Student: The target is the flagellar assembly factor FliW from Bdellovibrio bacteriovorus: MIISTSRFGQVELKQEDVLTFTEGLLGFADLRKFVLLDDPNDEIFAWLQSCEAPAIAFPVLEPELFAPQYKATLTKGDMEALKLTAQDKARYFSIVTIPDDPTLMTANLKAPVVVNIEARTARQCVLQDNNLAIREPIFTKLQQRVVQNPAVAIKNQSTGIDVATKLHVVRDAEL

The starting minibinder is: GDLNVWITVTLEVSRDGEYLIIVVTVRTRPADSDDDEDIEETELVFTLPAEVGFEVDETFASQLARVARDSPGNPASSIRLFVAIKIRKLMLR

Structure prediction before any mutation:
Amino acid sequence: MIISTSRFGQVELKQEDVLTFTEGLLGFADLRKFVLLDDPNDEIFAWLQSCEAPAIAFPVLEPELFAPQYKATLTKGDMEALKLTAQDKARYFSIVTIPDDPTLMTANLKAPVVVNIEARTARQCVLQDNNLAIREPIFTKLQQRVVQNPAVAIKNQSTGIDVATKLHVVRDAEL
Amino acid sequence: GDLNVWITVTLEVSRDGEYLIIVVTVRTRPADSDDDEDIEETELVFTLPAEVGFEVDETFASQLARVARDSPGNPASSIRLFVAIKIRKLMLR
Repeated sequence: MIISTSRFGQVELKQEDVLTFTEGLLGFADLRKFVLLDDPNDEIFAWLQSCEAPAIAFPVLEPELFAPQYKATLTKGDMEALKLTAQDKARYFSIVTIPDDPTLMTANLKAPVVVNIEARTARQCVLQDNNLAIREPIFTKLQQRVVQNPAVAIKNQSTGIDVATKLHVVRDAEL
Repeated sequence: GDLNVWITVTLEVSRDGEYLIIVVTVRTRPADSDDDEDIEETELVFTLPAEVGFEVDETFASQLARVARDSPGNPASSIRLFVAIKIRKLMLR
């Protein structure tokens, strides 16, 4: 199938690439189908892209990249909605908010997007640990990572589809 | 150690006009040196769709200088992170 995206143009994907949200994402209740996209030119973020609304995509980071001691405990209701039999089969993505000054960027550690990779289901889960912040400052933590490891990309894994930026080849031979 | 830092930002448009190319040159010299042979240079290259636009205004310059000054290590690495995130913010619009 082919979806249209404002940021990446047309993206070809398979049915198994689509994540089905069991409940609407916060603020977007009618959008249920998303895909994780990796842009090889974006060393920092993966993108949670709507399959239904081309302009809707959220920058996401796995919490382990900036909070290696992050532990999420899912409720029984969350586990059932995601069709999870064990928490170690889940992947966690924090939605990042980037203000005009990037040094003030934050990640929502309190309500991550939780993905069941096998079932291709997803849910934004509000965790019960009151020490987790909705607006966790992350620029300094990422900064220390890149200073200590300048040749290593920030994101270490992806479960998303690799996308190119816009196609650079011009078909002017068909003028 | 203390470093003197100079930053140059150059904007170019790709040959096909579809992309803006941002070249950030970071030069450093130890603060206790007056020898130009001690200058180290790092060139950082970024691209984004030309339709998004990128402005090198006083706010950007001030933030960039602060990021370089406050870097816990190599200023070029901190600048790379900052500019990459700035571009991603612009692409969200």

Tutor: Every structure and binding effect here is predicted, not measured.

Student: The first candidate makes replacements E12T and V13E in the binder's first strand, where neither residue steadily touches FliW. In the model, do they tighten or loosen the complex?

Tutor: They loosen it, so the start remains our template, the design we build on. T12 only grazes target E174. A charge replacing valine may disturb the binder's own packing.

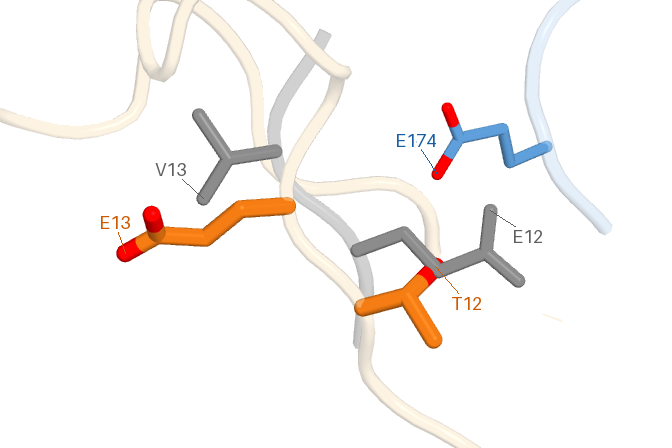
E12T and V13E with target E174; old side chains are gray, new ones orange and target residues blue. Each close-up shows one of several predicted models, with close polar atoms joined by dashes; the text counts only contacts that most of the models share.

Student: Binder L11 has no steady target contact, while K86, in helix 2, touches target P102 and hydrogen-bonds to D100's backbone. Is predicted binding better after L11V and K86Y, or not?

Tutor: Better, yes, and both enter the template. Y86 loses the hydrogen bond but still rests against P102. An aromatic ring plausibly suits proline, though L11V may also contribute.

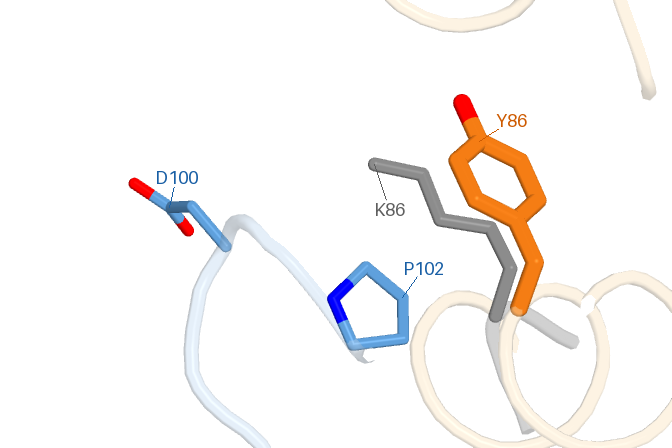
K86Y with target D100 and P102.

Student: In helix 2, S77 touches target V146 and V147, while R88 contacts N41 and F45 and salt-bridges D42. With S77V and R88Y, is modelled binding stronger or weaker?

Tutor: Weaker. The binder shifts, V77 adds target V152, and Y88 meets I44, F45 and L167. Tyrosine hydrogen-bonds to D42 but cannot pair with its charge, a possible cost.

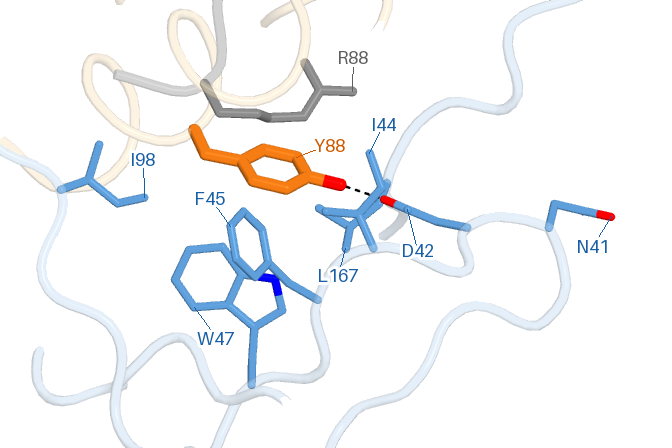
R88Y with target N41, D42, I44 and F45.

Student: Binder Q63, in helix 1, touches target D101, and M91, in helix 2, grazes R7. Do Q63R and M91L tighten or loosen the modelled complex?

Tutor: Neither; it is about unchanged. R63 salt-bridges target D100 and D101, and L91's backbone bonds to R7. The new charge pairs may barely repay the cost of shedding water.

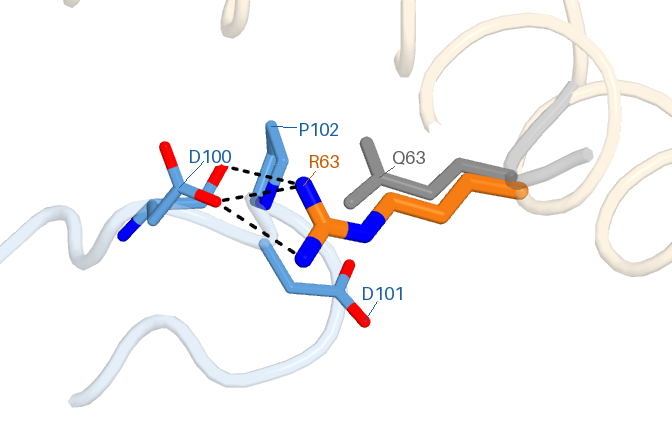
Q63R with target D100 and D101.

Student: Binder I21, in strand 2, lacks a steady partner, and S77 touches the two target valines. Is predicted binding better after I21Y and S77V?

Tutor: Not better; about unchanged. In a shifted pose, Y21 hydrogen-bonds to target L167 and H168, and V77 keeps both valines. The added contacts bring no evident benefit.

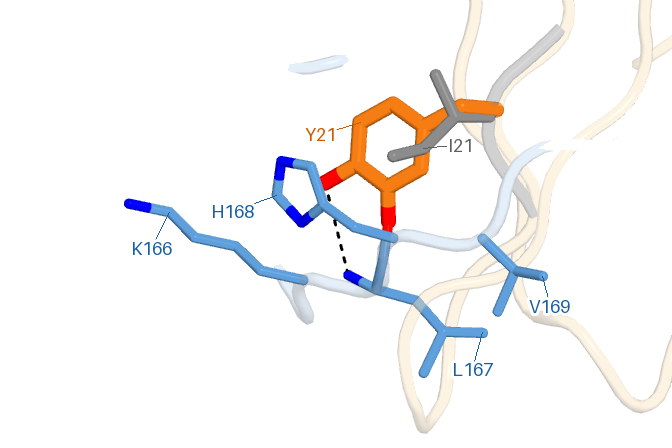
I21Y with target L167 and H168, the old binder overlaid on the new pose.

Student: And S77A alone, against those same valines: stronger or weaker in the model?

Tutor: Slightly stronger, and it joins the template. A77 still touches target V146 and V147. Alanine probably helps by being both nonpolar and comfortable in a helix, which branched valine favors less.

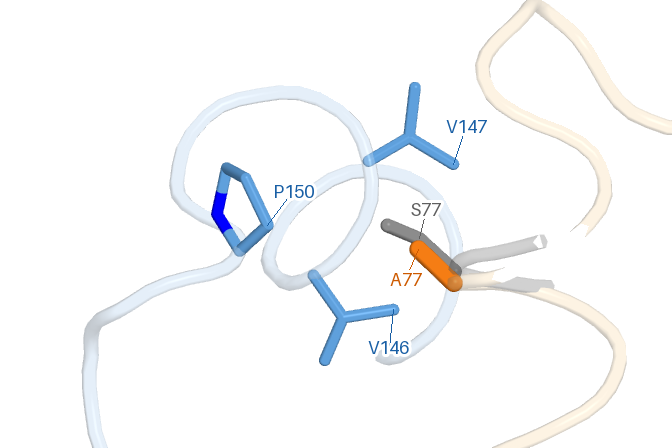
S77A with target V146, V147 and P150.

Student: In helix 2, K89 lies against target I98 and bonds to D100's backbone, while M91's backbone bonds to R7. Do K89L and M91A tighten or loosen the predicted complex?

Tutor: They loosen it greatly. L89 touches target I98, P99, D100 and P102 without that hydrogen bond, and A91 hardly reaches R7. Binder P72 and A77 also lose target V147, so the damage may be distributed; neither replacement is isolated.

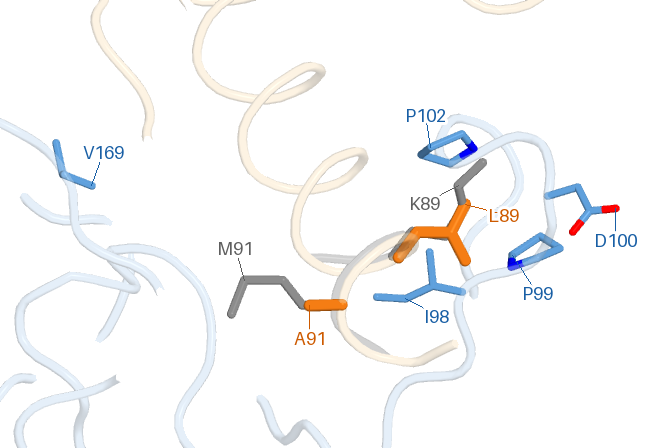
K89L and M91A with target I98, P99, D100 and P102.

Student: Is computed binding better after M91V alone, at that contact with target R7?

Tutor: Not better; much the same. V91 merely brushes R7, suggesting that the backbone bond is dispensable.

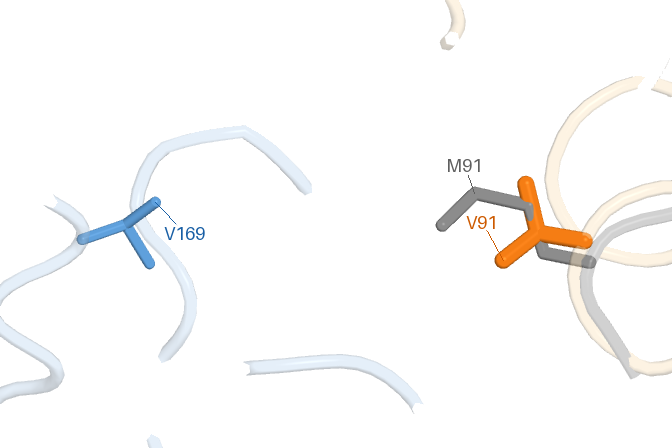
M91V with target V169.

Student: Binder Y86 touches target P102, and K89 touches I98 and D100. Is the candidate with Y86L and K89A predicted to be stronger or weaker?

Tutor: Weaker. L86 keeps P102, A89 keeps only I98, and binder R66 loses its bonds to target D101 and T103. Losing the ring, the polar contacts or both could explain it.

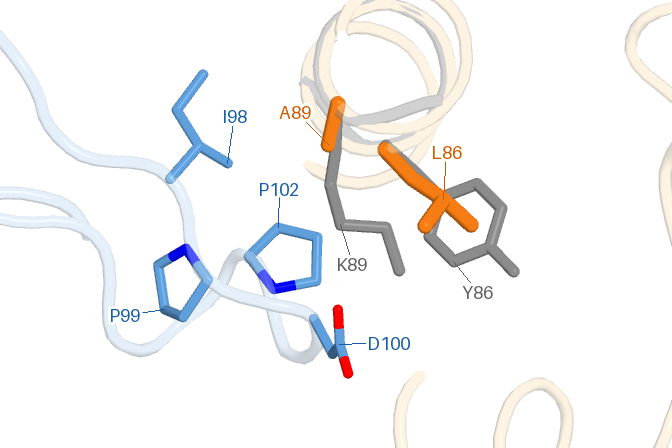
Y86L and K89A with target I98, D100 and P102.

Student: Binder Q63 touches target D101, and R88 contacts N41, D42 and F45. Do Q63R and R88K tighten or loosen the modelled complex?

Tutor: They loosen it. R63 pairs with D101, while K88 keeps D42 and F45 and trades N41 for W47. Binder R66 loses target T103 and K89 loses D100, which may outweigh the gains.

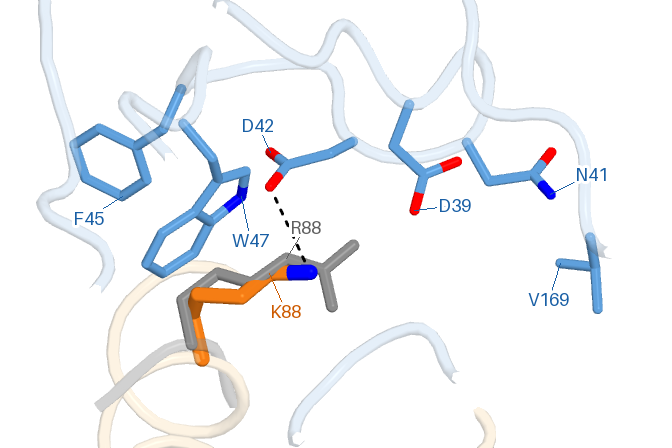
R88K with target N41, D42, F45 and W47.

Student: Binder loop residue S14 grazes target D172, and T47, in strand 3, has no steady contact. Is predicted binding better after S14N and T47W?

Tutor: Not better; about level. N14 has no lasting partner. The new tryptophan meets target N41, but binder R88 loses its bond there, perhaps an even trade.

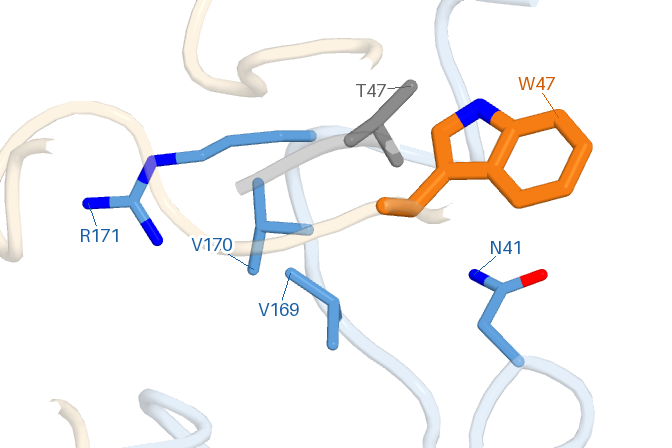
T47W with target N41, V169, V170 and R171.

Student: Binder loop residue R15 has no steady contact, and R88 still meets target N41, D42 and F45. With R15E and R88K, is computed binding stronger or weaker?

Tutor: Stronger, and both enter the template. The binder shifts, and K88 salt-bridges target D39 and D42 while lying against F45, W47 and I98. E15 finds no steady partner. Since R88K fares worse alongside Q63R, any benefit from lysine probably depends on its companions and the pose.

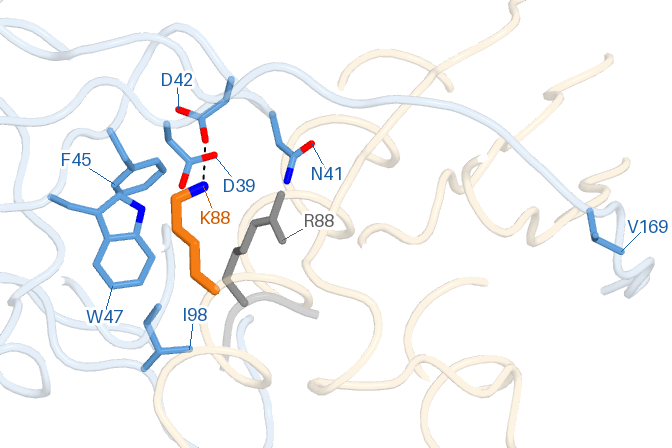
R88K with target D39, D42, F45, W47 and I98.

Student: Binder T10, in strand 1, makes no lasting contact. Does T10E tighten or loosen the predicted complex?

Tutor: It loosens it. E10 reaches target K166, but the binder moves, and its F46 and T47 lose target N41. That rearrangement may cost more than it gains.

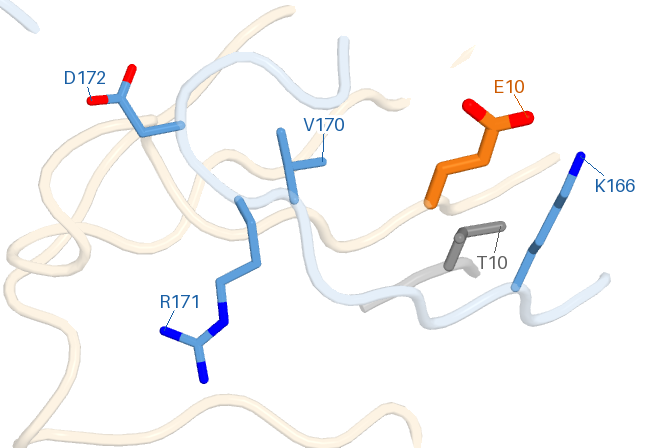
T10E with target K166, V170, R171 and D172.

Student: Binder E12 lacks a steady partner, and K89 contacts target I98 and D100. Is modelled binding better after E12S and K89A?

Tutor: Not better; about unchanged. In a shifted pose, S12 touches target G160 and D162, and A89 retains I98. Lysine seems nonessential here, unless the other replacement compensates.

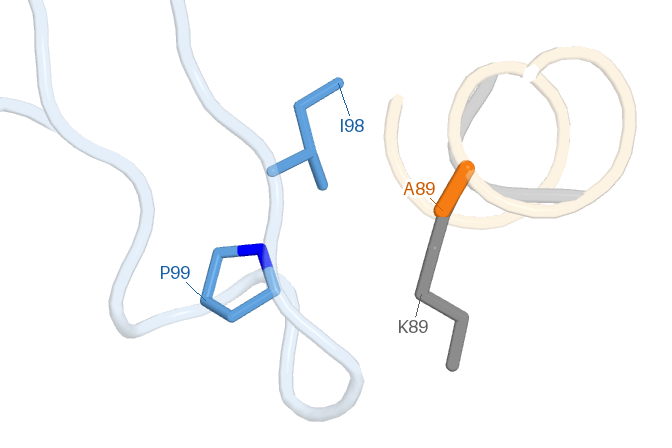
K89A with target I98 and P99, the old binder overlaid on the new pose.

Student: Binder Y19, in strand 2, now has no steady contact, and loop residue N74 grazes target V147 and P150. With Y19D and N74I, is predicted binding stronger or weaker?

Tutor: Weaker. D19 hydrogen-bonds to the target backbone from K166 to H168, and I74 remains marginal. Lost contacts with target N41 and D42 may matter more.

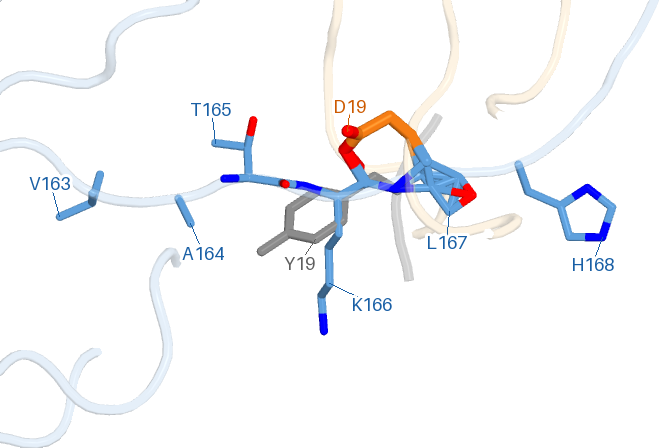
Y19D with target K166, L167 and H168.

Student: Binder S78, in helix 2, hydrogen-bonds to target Q143. Does S78Y tighten or loosen the modelled complex?

Tutor: It loosens it greatly. Y78 touches Q143 and V147 without the bond, the pose changes, and binder V67 and P72 lose their contacts. The ring is probably too bulky here.

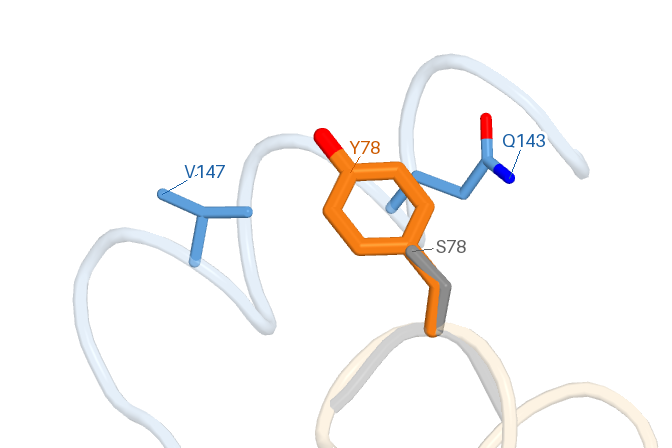
S78Y with target Q143 and V147, the old binder overlaid on the new pose.

Student: Binder V9, in strand 1, has no steady partner, and K89 meets target I98 and D100. Is predicted binding better after V9I and K89R?

Tutor: Not better; about equal. I9 reaches target A173 and L175, and R89 salt-bridges D100. Arginine may simply fill lysine's role.

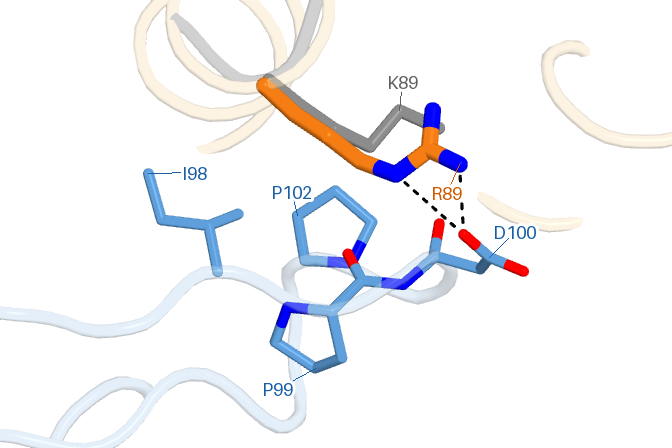
K89R with target I98, P99 and D100.

Student: Which candidate is best overall?

Tutor: The template carrying L11V, R15E, S77A, K86Y and R88K. It is predicted to bind far better than the start, with a confidently modelled interface: GDLNVWITVTVEVSEDGEYLIIVVTVRTRPADSDDDEDIEETELVFTLPAEVGFEVDETFASQLARVARDSPGNPAASIRLFVAIYIKKLMLR

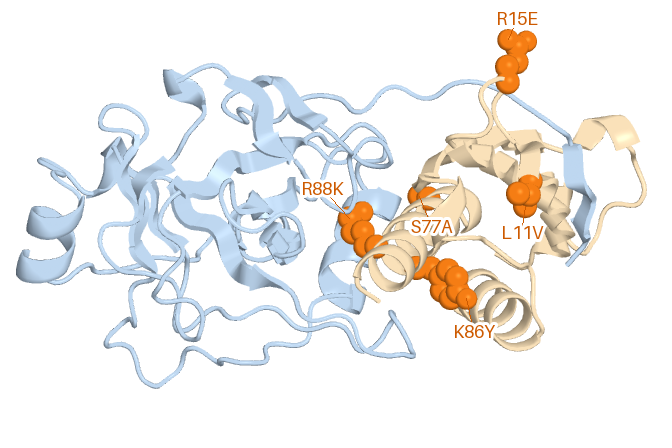
The final complex, with the target pale blue, the binder pale orange and side chains that differ from the start as orange spheres.

Student: What does FliW want from a binder?

Tutor: The predictions favor a hydrophobic face on helix 2. Binder L81, F82 and I85 surround target F139, and L92 meets W47 and P59, though no candidate varies these positions. Small residues suit the helix's beginning: alanine at 77 against target V146 and V147, and serine at 78 bonding to Q143.

Further along, they favor tyrosine at 86 against target P102 and lysine at 88 between D39 and D42, although each arrives with a second replacement. Binder R66 supplies another positive charge, facing target D101. Positions 89 and 91 tolerate some changes.

The predictions argue against bulk at 78, K89L combined with M91A, and giving up contacts around target N41 and D42. Extra contacts with FliW's C-terminal tail bring no reliable predicted gain.